User: The target is flavodoxin: MKILLIYSSKTGNTKKVAEGIYKILPEGSVLAPVEDNVNPEEFDLIIIGFWVDKGIADEKARKYMKNIKGKKIGLFGTLGAYPDSEHAKKSMRRTKEIVEYENEIVGEFLCQGKIDSKLTKNFEKLPPNHPHAMTEETRKRHEEASKHPNEDDIEKAQSVFKDLIYSL

The starting binder is: SKEILEKIKKLVEEMKELQKKIKETKDEKEKKELEEKLYKIFKEIEKLVEQLEYKSDEFYELVFELAKLAPEFFKSGVLAQIFDDIEGNEQNQ

The predicted pose of the binder on its target:
């Protein structure tokens, strides 16, 4: 089985998770950023890493994904929301829709990564009666996101893709 | 498009002027009429947002400006959904 692990990363968080997953992949597996434009045709399994931007995989990841047909797809991403939140579920669903009609999705993983501090500051300026005005709980989420991806996230990602590859 | 964004900007400026009038108005009936007009302009902005295919950084700046201008209008609708999408947004661009 030929495996491609390809990722889109802006600040290095998604790259960190990709490098962690790569360590458990079979010898001969390829690790590359989306910018390298590695041809997906030669691979049987393509694992795609993205960061969540405005409720879906980032633009560079989406552009690469649109050209993939007839493959097994694994997905992983980083986001500021908690991985079990409704935002996380919606973001992954929208991302799956890019590839699922022409490919087979065989696994998925999400973990937190740092939220843009400019975005945090903009939310802090909202009036208290705005539905998205900062609360103590949302400040805790922003702070918690800044601690991710961590060792536990990487171990969970490795477990997901190790089990996936074993079952293929 | 650029054309739709300019229309949205114009309507935001109208809302700013209406908010000034609402603050200055003592008559409850007139104030209520101005608040109804303010809401109608907000709904017109939402219709324009639905037509906007590309949402630039400038657009998001306007959305935050609207949220500060009329936060009570953001409980539902297209602009509320936009805030839901960016609230979970994570990585620096």

Expert: All structures and binding effects here are computed predictions, not measurements.

User: What's A67→K + N89→D likely to do to binding?

Expert: Likely diminish it. Binder A67 rests against target H130, while binder N89 hydrogen-bonds to target D53 and the K54 backbone. Both positions gain a charge, but the variant can't be placed reliably, so the cause is unclear.

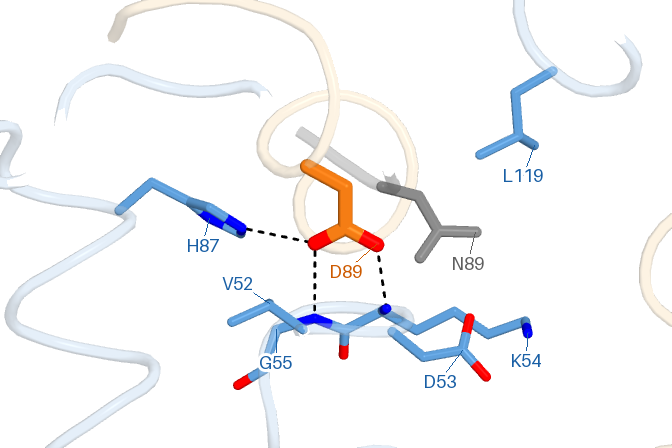
Binder N89→D near target D53 and K54, with the old side chain gray, the new one orange and target residues blue. Throughout, dashed lines are the polar contacts of just the one model drawn; the text goes by what most predictions agree on, which may be fewer bonds.

User: Relative to the start, would I86→M + G88→D be expected to raise or lower binding?

Expert: Lower it, most likely. Binder I86 touches target F123, and binder G88 shares a backbone hydrogen bond with target G80. No dependable complex emerges; aspartate may suit this loop less well than flexible glycine.

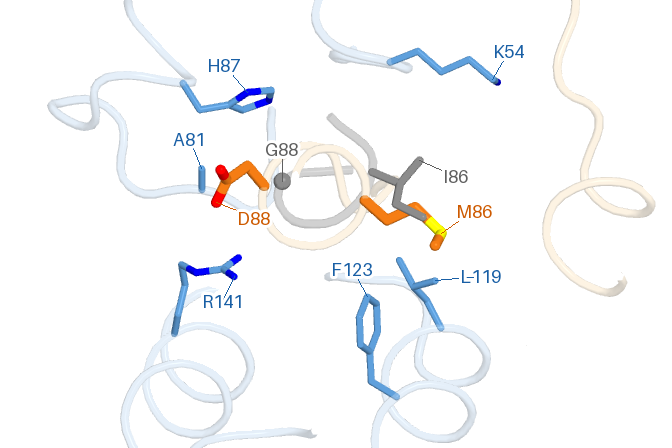
Binder I86→M and G88→D near target A81, H87 and F123.

User: Is predicted binding better after F74→L + F83→A + E87→K, or not?

Expert: Not. It's predicted to be worse, with an uncertain placement. Both binder phenylalanines lie against target H130 and its neighbors, and binder E87 forms a salt bridge with target R141. Less packing surface and a reversed charge could each contribute.

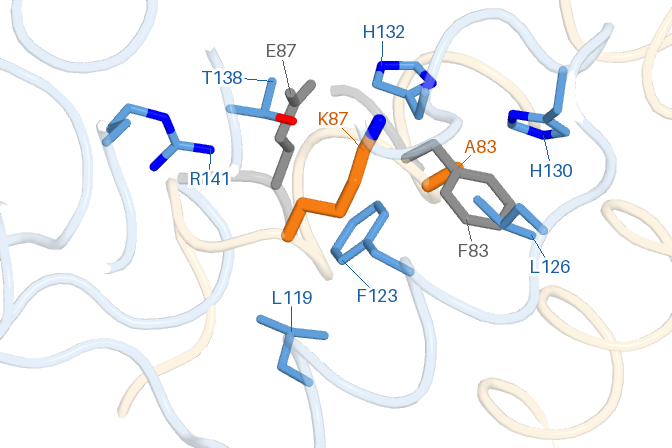
Binder F83→A and E87→K, overlaid on the earlier pose, near target F123, H132 and R141.

User: Rate F64→S + Q91→Y + N92→R: helps, hurts, or neutral?

Expert: Hurts badly, by prediction. Binder F64 nestles among target L119, N122, F123 and L126, a largely hydrophobic patch that serine probably can't cover. Binder Q91 and, faintly, N92 touch target W51. Without a trustworthy structure, the effects can't be separated.

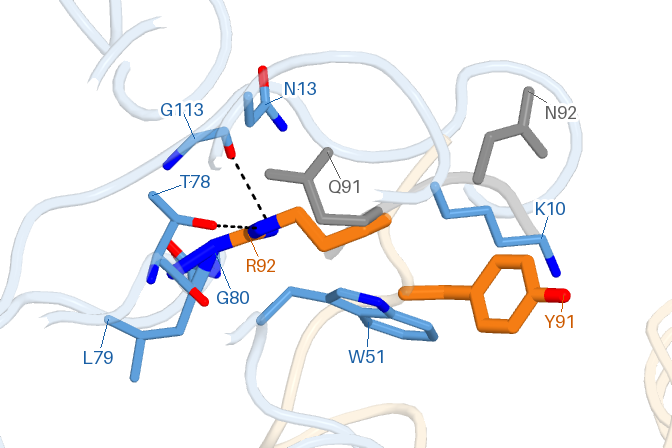
Binder Q91→Y and N92→R near target K10 and W51.

User: Is the F74→T + F83→L variant expected to hold onto the target as well as before?

Expert: Yes, and it's predicted to hold even better, becoming the current lead. Binder T74 trades ring packing for a hydrogen bond to target H130. Binder L83 keeps only target H132 from the phenylalanine's partners. Elsewhere, binder E61 gains a hydrogen bond to target N122, and binder K68 meets target K125 despite their like charges. The new contacts may outweigh the lost packing.

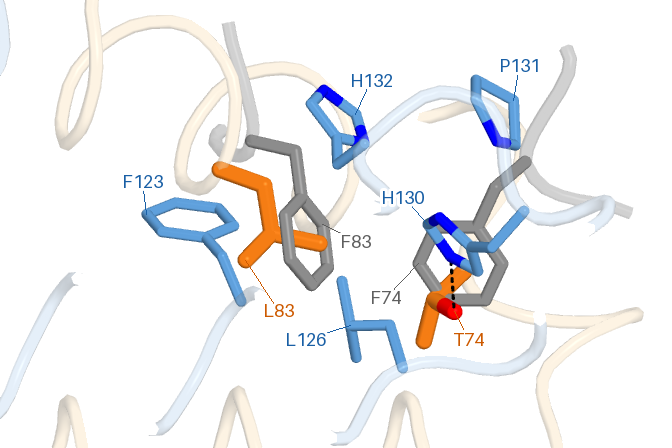
Binder F74→T and F83→L near target H130, P131 and H132.

User: What happens to binding in the A67→M + E87→W + E90→L variant?

Expert: It likely drops sharply, and no clear binding mode remains. Tryptophan can't reproduce binder E87's salt bridge to target R141. Binder A67 and E90 only graze the target in the current lead, though their replacements could matter too.

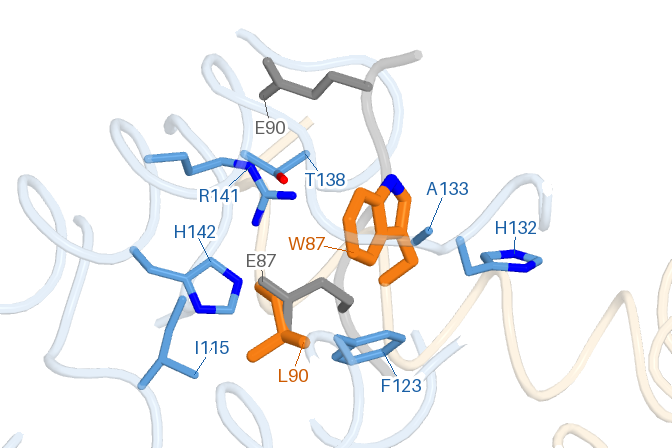
Binder E87→W and E90→L, overlaid on the earlier pose, near target F123 and R141.

User: What's D84→Y + G88→I + E90→W likely to do to binding?

Expert: Likely diminish it greatly. Binder D84 hydrogen-bonds to target H132, while binder G88 and E90 skim target A81. Three bulkier side chains may crowd this stretch, although their placement is unresolved.

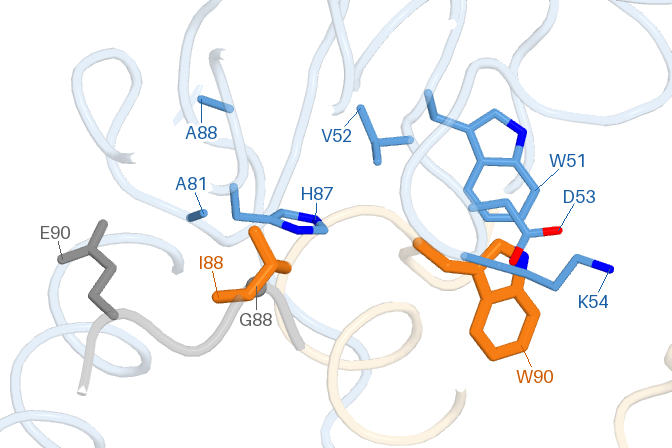
Binder G88→I and E90→W, overlaid on the earlier pose, near target W51, A81 and H87.

User: Against the current lead, would F64→N + L83→H + D84→H be expected to raise or lower binding?

Expert: Lower it considerably, most likely. Polar groups replace binder F64, beside target L119 and F123, and binder L83, beside target H132. Binder D84's bonds to that histidine may also suffer, but the new geometry is too uncertain to tell.

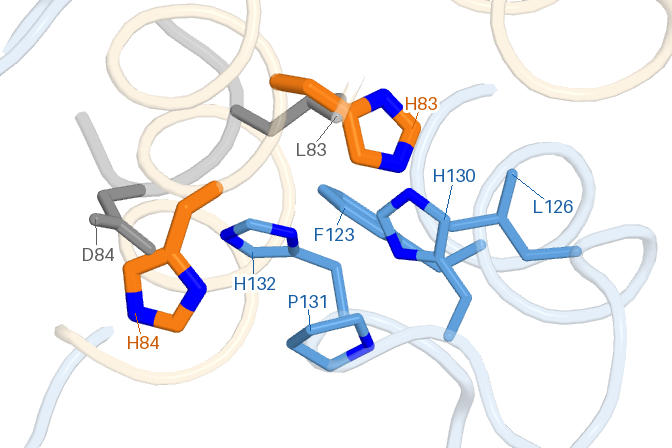
Binder L83→H and D84→H, overlaid on the earlier pose, near target F123 and H132.

User: Is predicted binding better after K55→W + D84→L + E87→L, or not?

Expert: No, it's expected to be worse, with no convincing fit. Binder K55 only brushes target K54. The leucines seem likelier causes, since they can't supply the acids' side-chain hydrogen bond to target H132 or salt bridge to target R141.

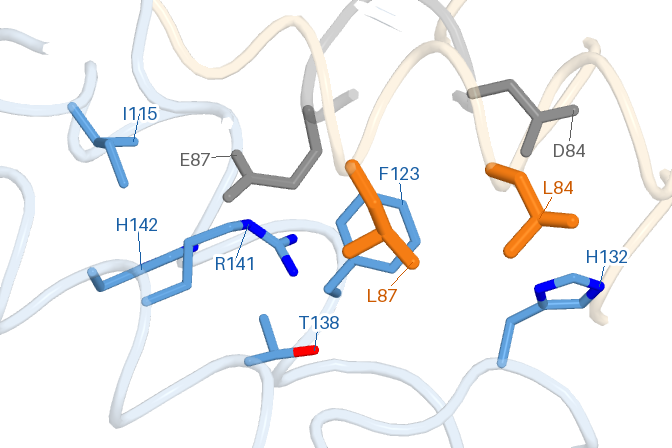
Binder D84→L and E87→L near target H132 and R141.

User: Rate Y54→V + K75→L: helps, hurts, or neutral?

Expert: Likely hurts. Binder position 54 loses a marginal contact with target E59, while binder L75 meets target P131 as lysine does. Those contacts explain little, though binder D85 also loses its salt bridge to target R94, which may matter.

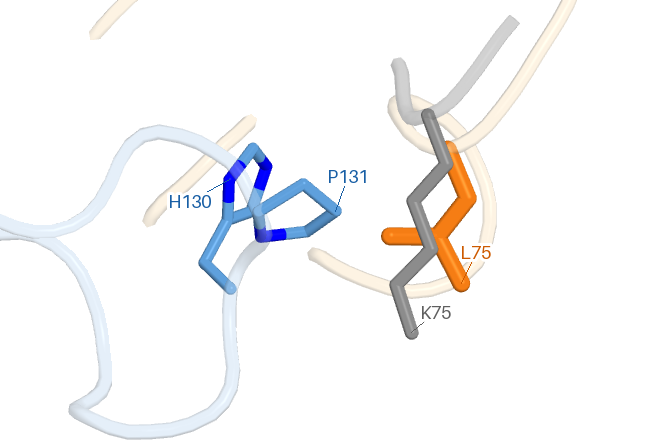
Binder K75→L near target H130 and P131.

User: Is the E61→T + K68→D + D84→Q variant expected to hold on as well as the current lead?

Expert: No, it's predicted to hold far less well and finds no settled position. Aspartate at binder position 68 might complement target K125. However, the variant removes binder E61's salt bridge to target K118 and alters binder D84, a partner of target H132.

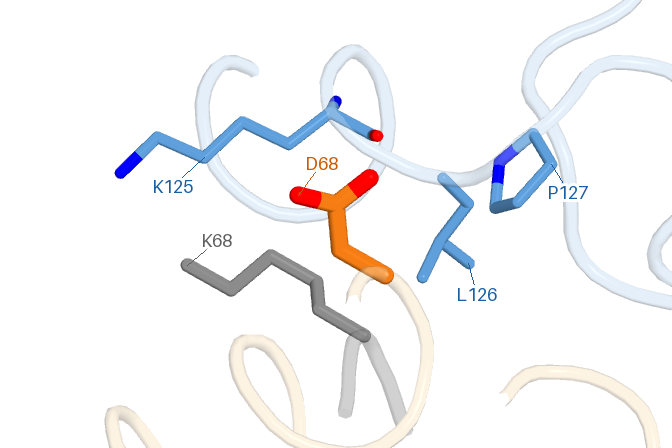
Binder K68→D near target K125, L126 and P127.

User: What happens to binding with K75→S + N89→D?

Expert: It likely goes up, making this the current lead. Binder S75 still touches target P131. Binder N89 has no stable contact in the previous lead, whereas D89 hydrogen-bonds to target H87 and the backbones of K54, G55 and G80. Carboxylates accept hydrogen bonds well, perhaps offsetting repulsion from target D53. This substitution fares worse alongside A67→K in the starting binder, so context seems important.

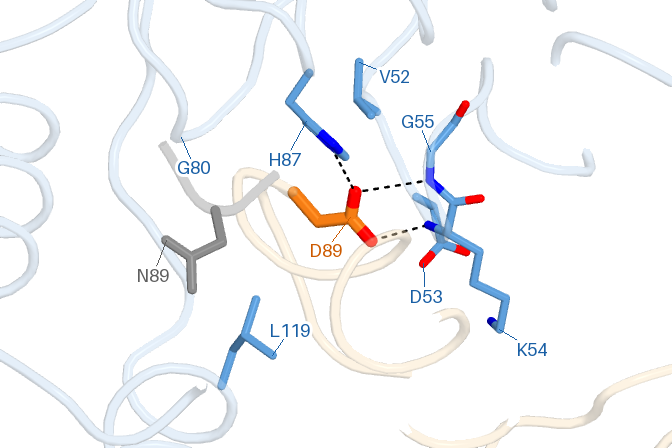
Binder N89→D, with the old binder overlaid on the new pose, near target K54, G55, G80 and H87.

User: What's T74→F + Q91→G + Q93→H likely to do to binding?

Expert: Likely enhance it, and all three carry forward. Restored binder F74 swaps hydrogen bonding for packing against target H130 and P131. Binder G91 gives up glutamine's packing, but H93 turns a glancing contact with target K10 into a hydrogen bond. Phenylalanine's return suggests threonine isn't essential to the earlier gain.

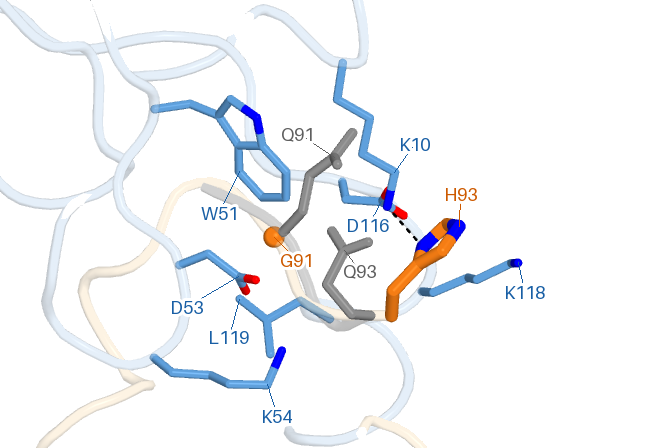
Binder Q91→G and Q93→H near target K10, W51 and D116.

User: Would E61→D + A67→G + E72→Q be expected to raise or lower the current lead's binding?

Expert: Raise it, most likely, so this becomes the current lead. Binder E61 has by now lost steady contact, while the shorter D61 forms a salt bridge with target K118. Binder G67 loosens from target H130, and binder Q72 makes no lasting contact. The new bridge, plus binder F64 regaining target L126, may outweigh losses such as binder D57's bridge to target K54.

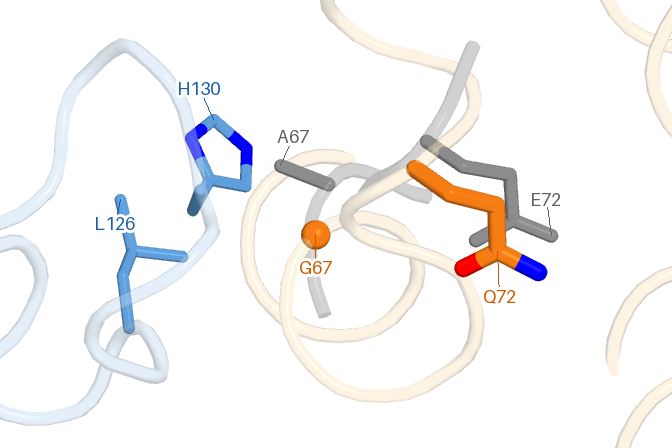
Binder A67→G and E72→Q near target L126 and H130.

User: Is predicted binding better after D85→E + G88→L + N92→Y, or not?

Expert: Not. It's modelled as worse. Binder L88 keeps glycine's backbone bonds and adds packing, and binder Y92 gains hydrogen bonds to target K118 and N122. But binder E85 loses aspartate's salt bridge to target R94 and backbone bond to target G55, suggesting that the same charge isn't enough.

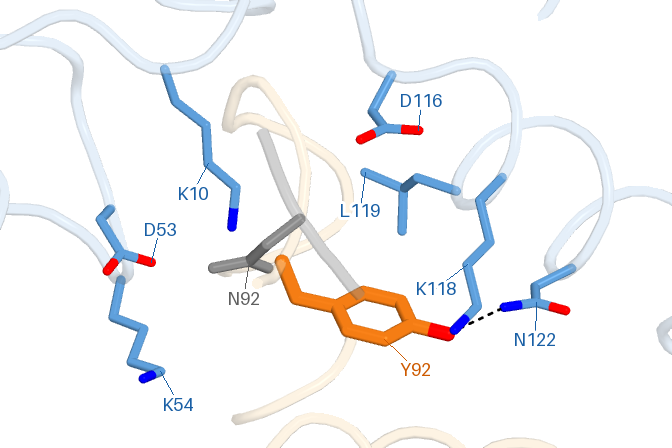
Binder N92→Y near target K118, L119 and N122.

User: Is the L83→S + I86→Y variant still expected to hold on as well?

Expert: No, its predicted grip is much weaker, with no reliable arrangement. Serine may be too small to replace binder L83 against target H132, and tyrosine too bulky for binder I86's place against target K54 and F123.

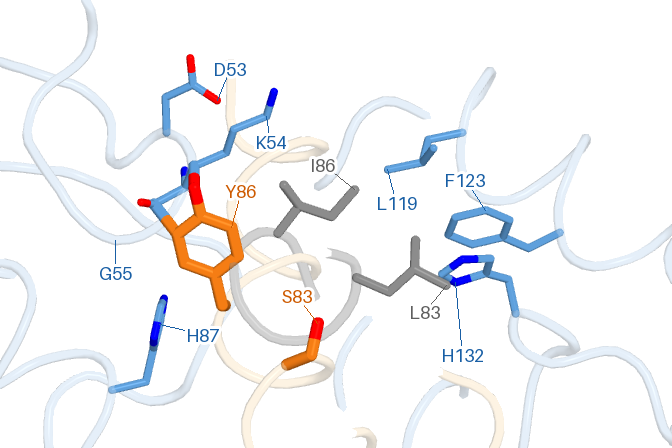
Binder L83→S and I86→Y near target K54, F123 and H132.

User: Which design comes out best overall?

Expert: The one carrying E61→D + A67→G + E72→Q + K75→S + F83→L + N89→D + Q91→G + Q93→H. Its interface is confidently modelled, and it's predicted to bind far better than the start.

Its sequence is: SKEILEKIKKLVEEMKELQKKIKETKDEKEKKELEEKLYKIFKEIEKLVEQLEYKSDEFYDLVFELGKLAPQFFSSGVLAQILDDIEGDEGNH

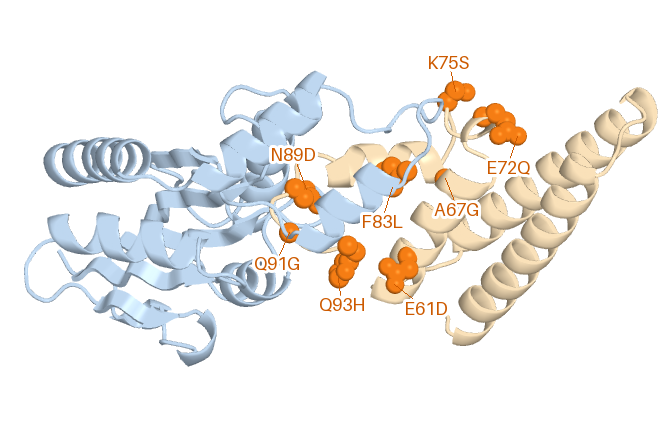
The final complex, with the target pale blue, the binder pale orange and side chains that differ from the start as orange spheres.

User: What does this target want from a binder?

Expert: The predictions favor hydrophobic packing along the target's N122 to H132 stretch, supplied by binder F64, P71, F74, L83 and I86, with threonine also workable at 74. They favor well-placed aspartates too: binder D61 at target K118, binder D84 at target H132, and binder D85 at target R94. Binder E87 meets target F123 and R141. In the binder's tail, G88 bonds to the target backbone, D89 reaches target K54, G55 and H87, and E90 hydrogen-bonds to target N13 and T78.

The predictions discourage polar replacements at binder positions 64 and 83, giving up the acids at 84, 87 and 90, lengthening D85, and replacing I86 or G88. Every variant combines substitutions, so these preferences for individual positions remain inferences.